# Designing a nanobody against a DUF427 domain-containing protein

Target, a DUF427 domain-containing protein: MSTGHRITIEQGTEHVRVVRDGQTIAESHSPLLLRETGCPVRYYLPPEDVRTELLTPSDTSTHCPFKGDASYWSLAGAPDLVWAYPTPKAEVAQVKDHFCFYDTEVVAA

Starting nanobody binder, numbered sequentially along the chain: DVQLQASGGGSVQAGGSLRLSCVASQNISDFALMGWYRQVPGSQRERVALIGKSSTDYAGSVEGRFTISRDNAKNSIYLQMNNLKPEDSAVYYCRAMNQYDYWGQGTQVTVSS

Backbone model:
Amino acid sequence: MSTGHRITIEQGTEHVRVVRDGQTIAESHSPLLLRETGCPVRYYLPPEDVRTELLTPSDTSTHCPFKGDASYWSLAGAPDLVWAYPTPKAEVAQVKDHFCFYDTEVVAA
Amino acid sequence: DVQLQASGGGSVQAGGSLRLSCVASQNISDFALMGWYRQVPGSQRERVALIGKSSTDYAGSVEGRFTISRDNAKNSIYLQMNNLKPEDSAVYYCRAMNQYDYWGQGTQVTVSS
């Protein structure tokens, strides 16, 4: 990380849920919380907390100079809602194979 | 830094149509996903329509009435809104997504009964 760009990752205990059209896609009490300069907090979910049978691999890939190359998955009929870093850069190695969703809900206790 | 400029909002009678445009400051092929969200005061922004590399997605409340499209040459996405209802009244926001989130400033849509 250089020139004021900062990434921190912490093991969370927040209860988070991803719900789409009334269906729970993922639910976790063990999200990794990734905080990054200029970004909202992101919840990276362990693969065991995600209904991966509902995900379809996508050809979409993006590059982050700080995290590496993201791979994307789609939900039936919904494009590229989910990403992960299969080979993350060393500074963010903790997020390897954790799934991150747009529009993740933090469930009130 | 990415800038998104949304336009095309306005006032129409129920049953009418509007077309929203969103112009990006860079090639829209750089994003995994783009789309439209809407918000009424006091509520969270809600998904309206998304467009990815090869597919589209619509909220159930707008399916069949709204169509999202993309023009890479103009760095733009569009939302064609037909058969508008009063409950479609909101500020509509363009969103562009890779692992980062970018939002436009919004454009007001008002549908009177």

All structures and binding outcomes here are computed from models of the complex, not measured.

## 1. Position 52

What happens with G to K at binder position 52, in CDR2?

Prediction: The candidate underperforms its parent, the starting design, in silico. G52 grazes target P79, whereas the lysine variant cannot be placed reliably. A long, charged side chain may not fit here, and the parent stays.

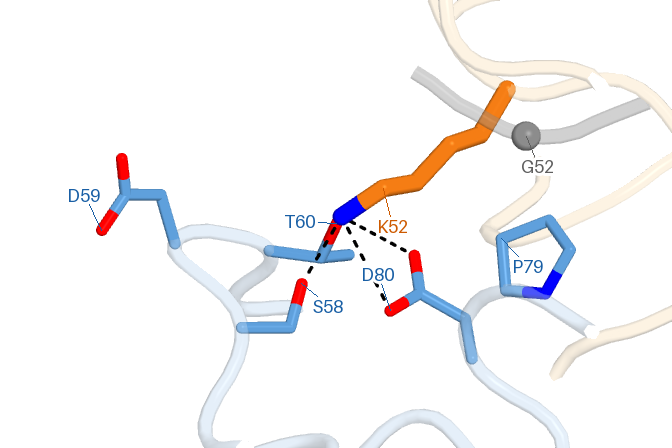
G to K at position 52 near target P79 and D80, with the old side chain gray, the new one orange and target residues blue. Only one of the repeated predictions is pictured each time, with dashes for its possible hydrogen bonds; the text follows the consensus of the predictions, so the two can differ.

## 2. Position 55

How does S to V at CDR2 position 55 fare?

Prediction: Expected affinity is about the same, so the parent stays. Both residues rest against target P79, suggesting that the serine hydroxyl is dispensable.

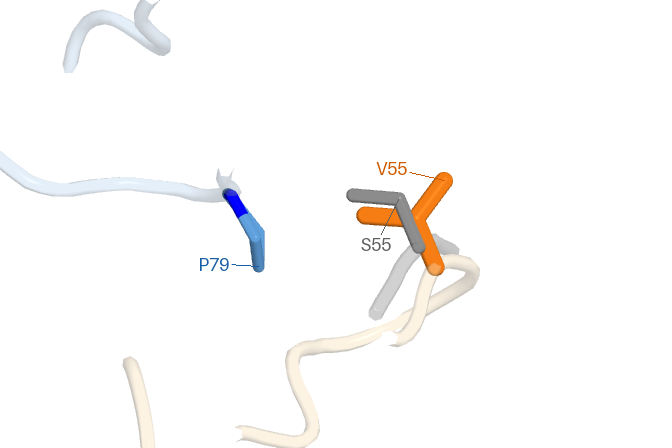
S to V at position 55 beside target P79.

## 3. Positions 50 and 55

What about L to M at position 50 with S to D at position 55, both in CDR2?

Prediction: The pair matches the parent in silico and is not kept. L50 only brushes target L81, and methionine finds no lasting partner. Aspartate retains serine's contact with target P79, so this spot seems to tolerate charge.

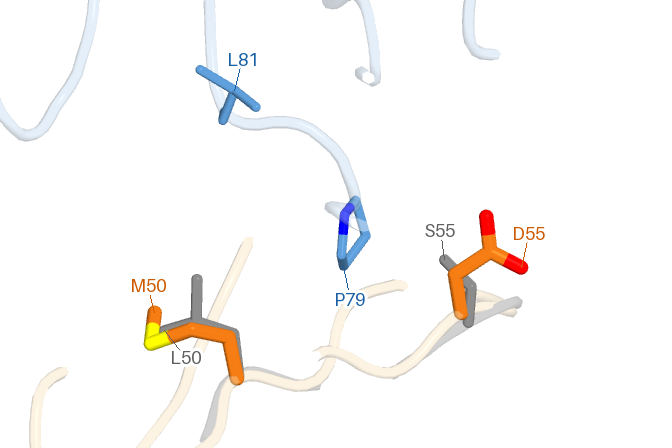
L to M at position 50 and S to D at position 55, with target P79 and L81.

## 4. Position 100

What follows from Y to H at position 100, in CDR3?

Prediction: Modelled affinity holds level, and tyrosine stays. Y100 hydrogen-bonds to target E36 and lies against E36 and C39. Histidine keeps only the C39 contact, so the E36 bond appears optional.

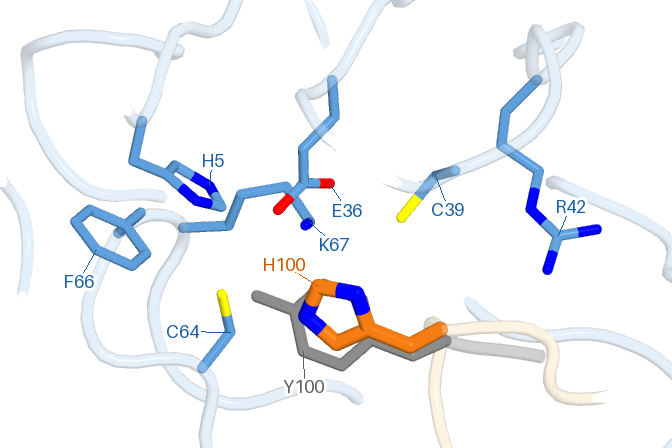
Y to H at position 100 near target E36 and C39.

## 5. Position 33

Does L to M at position 33, in CDR1, make a difference?

Prediction: No clear affinity change is expected, and leucine stays. Methionine preserves leucine's contacts with target P79 and Y102 and also reaches L81, while binder Y100 gains a hydrogen bond to target K67. Either flexible hydrophobic residue seems to suit this patch.

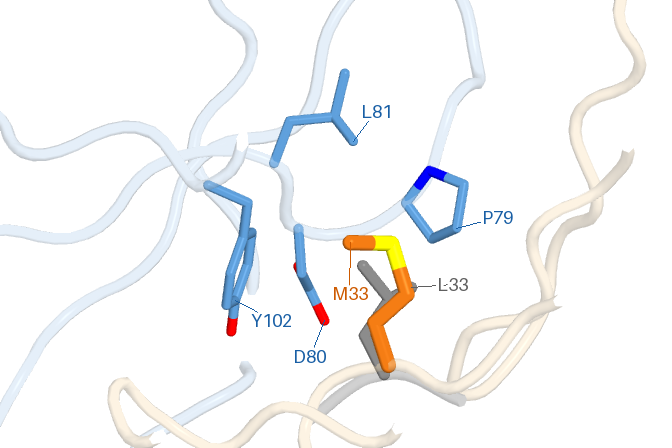
L to M at position 33 among target P79, L81 and Y102.

## 6. Position 57

What does D to S at CDR2 position 57 do?

Prediction: It is expected to reduce affinity and is dropped. D57 forms a salt bridge with target R20 and sits against A78. With neutral serine, no dependable binding arrangement emerges, suggesting that the charge pair helps anchor the binder.

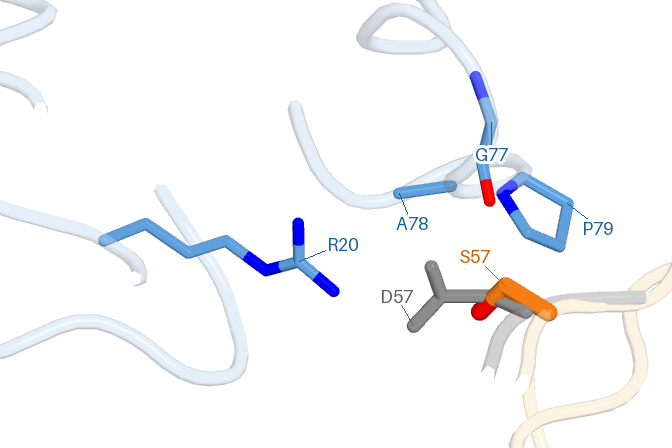
D to S at position 57 near target R20 and A78.

## 7. Position 56

How about T to K at CDR2 position 56?

Prediction: The candidate ties with the parent in silico and is set aside. Both residues only skim target G77 and P79, so this position probably contributes little.

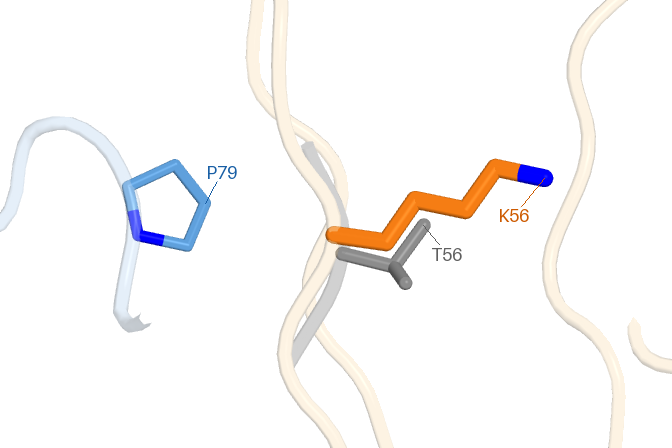
T to K at position 56 beside target P79.

## 8. Positions 55 and 99

What comes of S to G at CDR2 position 55 with Q to H at CDR3 position 99?

Prediction: The candidate outperforms the parent in silico, and both mutations carry forward. Glycine loosens the contact with target P79. Histidine stays against target C64, but trades glutamine's hydrogen bonds with R42 and T62 for one to the H63 backbone. These shifts do not clearly explain the gain, and neither mutation can be credited alone.

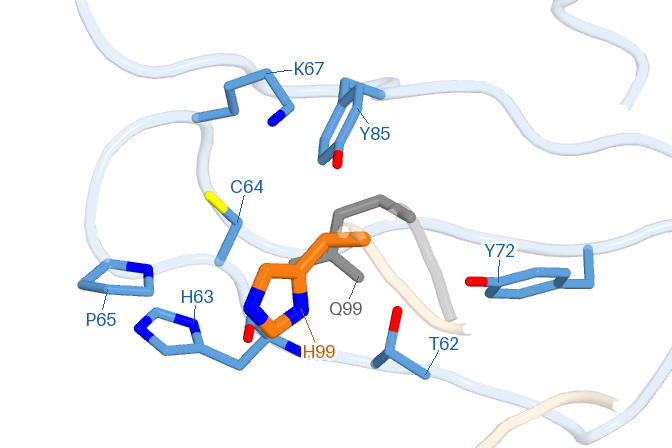
Q to H at position 99 near target T62, H63 and C64.

## 9. Positions 53 and 100

How do K to R at CDR2 position 53 and Y to H at position 100 fare together?

Prediction: Computed affinity is essentially unchanged, and neither is kept. Like lysine, arginine only brushes target T60 and D80, now adding S61. Y100 lies against target H5, E36 and C39, while histidine retains C39 and hydrogen-bonds to E36, apparently an even trade.

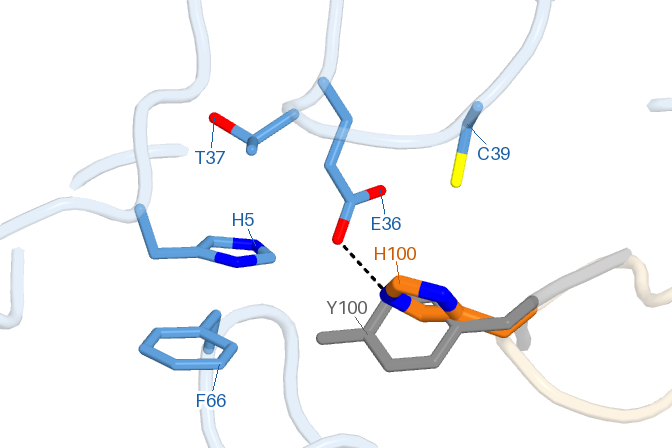
Y to H at position 100 near target H5, E36 and C39.

## 10. Position 33

What does L to M at position 33 do in the current parent?

Prediction: It again performs on par in silico, so leucine remains. Methionine holds target Y102 and swaps P79 for L81, while binder Y100 slips off target E36. Contact with Y102 may matter more than which neighbor is touched.

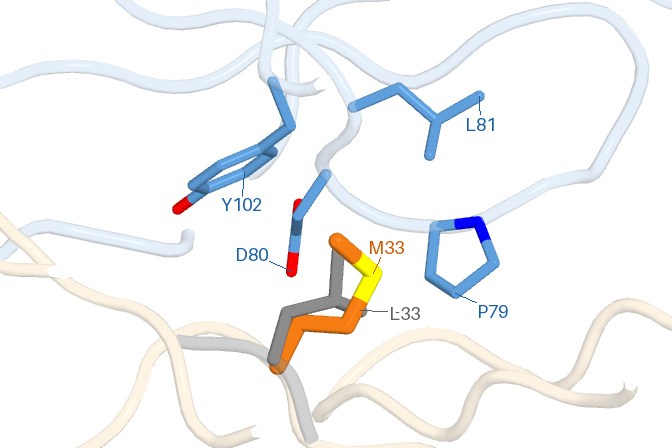
L to M at position 33 with target P79, L81 and Y102.

## 11. Positions 32 and 99

What about A to F at CDR1 position 32 with H to I at position 99?

Prediction: Together they are expected to reduce affinity, and the parent stands. Alanine rests on target Y72, but phenylalanine meets T60 and T62 instead. Isoleucine keeps target C64 and loses the bond to the H63 backbone. Nearby binder contacts also rearrange, with L33 leaving target P79. Added bulk, the missing polar group, or both could be responsible.

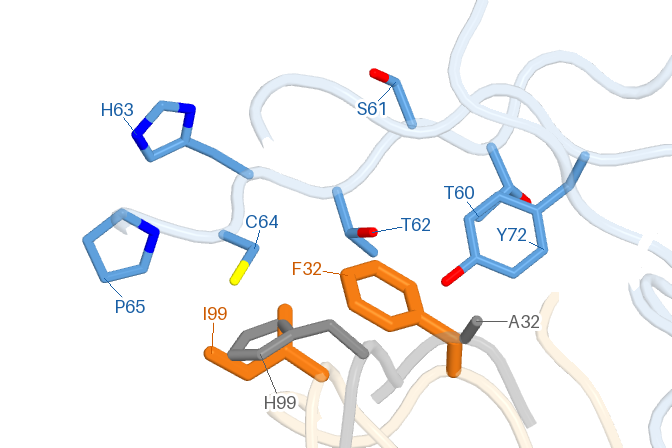
A to F at position 32 and H to I at position 99, near target T60, T62, C64 and Y72.

## 12. Position 55

Does G to L at position 55 change the picture?

Prediction: Little changes in expected affinity, and glycine stays. Leucine sits more firmly on target P79, but binder L33 loses target Y102, and the salt bridge to target D103 passes from binder R95 to R47. Gains and losses may cancel.

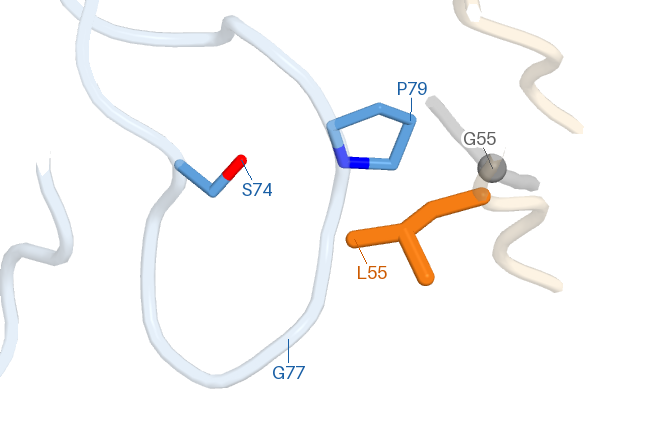
G to L at position 55 near target G77 and P79.

## 13. Position 52

What happens with G to T at position 52?

Prediction: This mutation is expected to enhance affinity and joins the parent. Where glycine grazed target P79, threonine nestles against D80 and hydrogen-bonds to it. Binder R47 takes over the target D103 salt bridge from R95, which also escapes a repulsive approach to target R42. A short hydroxyl side chain plausibly fits where lysine's long one does not.

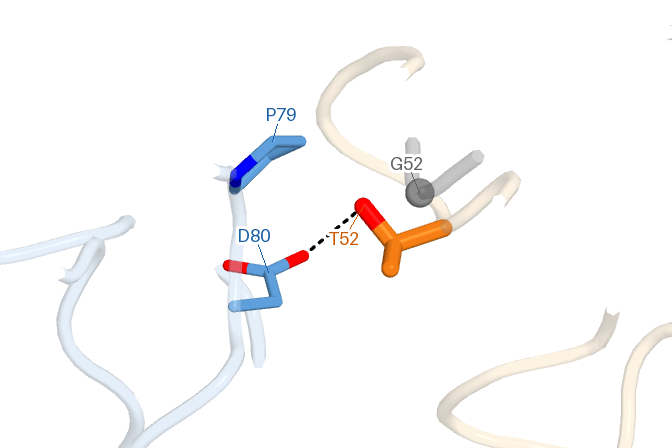
G to T at position 52 beside target P79 and D80.

## 14. Positions 33 and 100

How does L to Y at position 33 fare with Y to F at position 100?

Prediction: The candidate underperforms the parent in silico by a wide margin and is discarded. Y33 keeps target Y102 and adds L81. F100, lacking a hydroxyl, loses the hydrogen bond to target H5 and the contact with G38. Binder D101 gains a salt bridge to target R42, but R95 nears that same positive charge, and R47 loses its bridge to target D21. The disturbance looks widespread, and neither mutation is isolated as its cause.

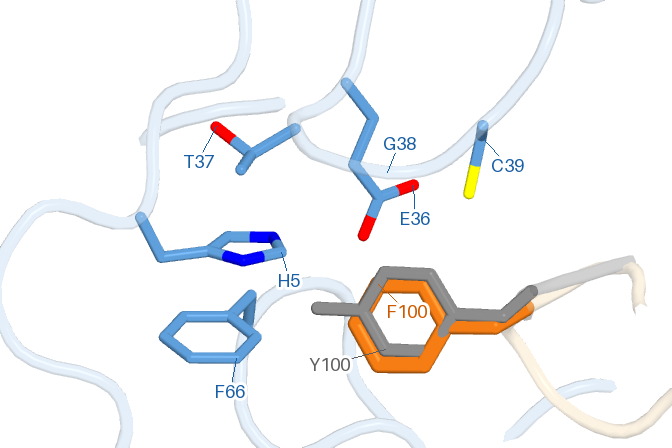
Y to F at position 100 near target H5, G38 and C39.

## 15. Positions 54 and 98

What follows from S to K at CDR2 position 54 with N to T at CDR3 position 98?

Prediction: Lower affinity is expected, so both are dropped. Lysine gains a salt bridge with target D59 but gives up serine's hydrogen bonds to S58, T60 and D80, and binder T52 also loses its D80 bond. T98 forfeits asparagine's backbone hydrogen bond with target Y102. The new charge pair apparently cannot repay these combined losses.

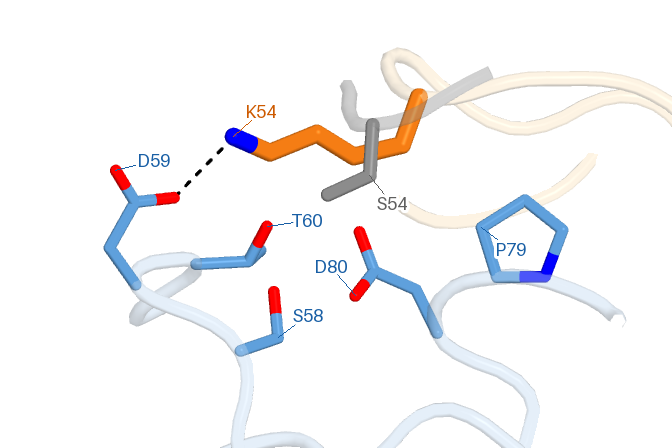
S to K at position 54 near target S58, D59, T60 and D80.

## 16. Position 57

What does D to E at position 57 do?

Prediction: Glutamate outperforms aspartate in silico and carries forward. It preserves the target R20 salt bridge and A78 contact without aspartate's close approach to negatively charged target D103. Binder R95 regains its D103 bridge, though S54 loses bonds to target S58 and T60. The longer side chain may place the same charge more comfortably.

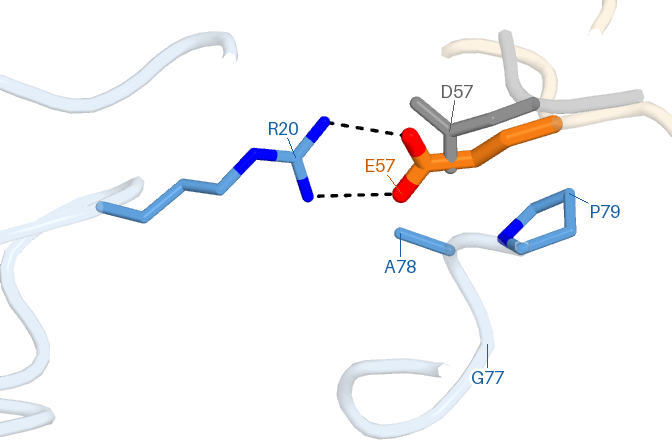
D to E at position 57 near target R20 and A78.

## 17. Position 99

What about H to Q at position 99, restoring the starting residue?

Prediction: The reversal is expected to enhance affinity and is kept. In this parent, both residues lie against target C39 and make a backbone hydrogen bond with R42, so the contacts leave the gain unexplained.

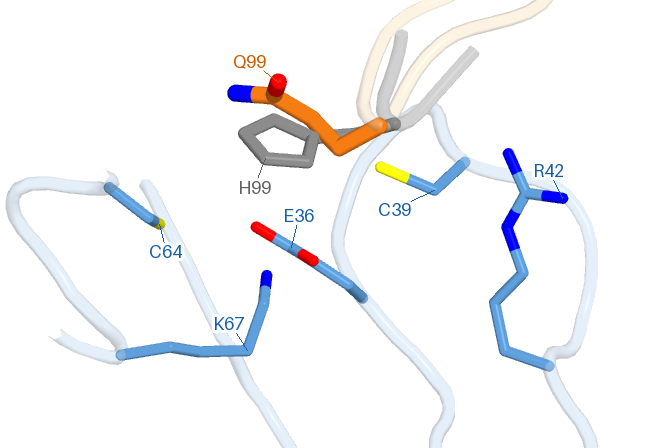
H to Q at position 99 near target C39 and R42.

## What the predictions favor

The last candidate is the best overall and far outperforms the start in silico, with a confidently modelled interface. It carries G to T at position 52, S to G at position 55 and D to E at position 57.

Final binder: DVQLQASGGGSVQAGGSLRLSCVASQNISDFALMGWYRQVPGSQRERVALITKSGTEYAGSVEGRFTISRDNAKNSIYLQMNNLKPEDSAVYYCRAMNQYDYWGQGTQVTVSS

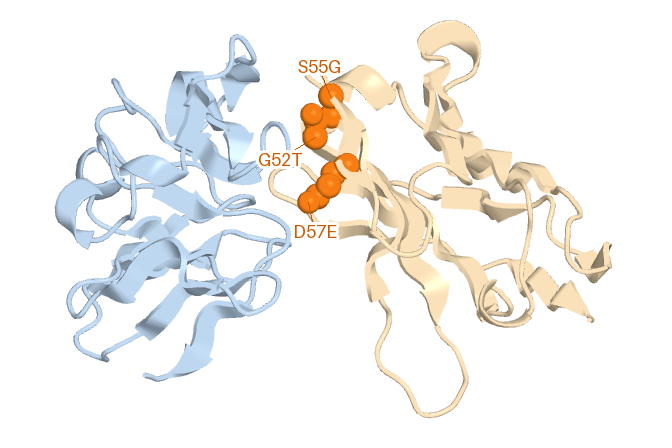
The final complex, with the target pale blue, the binder pale orange and side chains that differ from the start as orange spheres.

In CDR2, the predictions favor an acid at position 57, preferably glutamate, facing target R20, and small hydroxyl residues at 52 and 54 that hydrogen-bond to target D80. Positions 55 and 56 are permissive.

Binder R47 and R95 supply positive charge to target D103, with R47 also bridging D21 and binder Y37 adding a hydrogen bond to D103. The nonpolar A32, L33 and M97 of the binder gather around target Y102. In CDR3, N98 and Q99 make backbone hydrogen bonds with target R42, and Y100 covers target G38 and C39, with histidine tolerated at 100 in earlier parents.

The models argue against lysine at 52 and against removing the acid at 57. Aromatics at 32 or 33, isoleucine at 99, phenylalanine at 100, lysine at 54 and threonine at 98 also warrant caution, although each underperforms in silico only as part of a pair.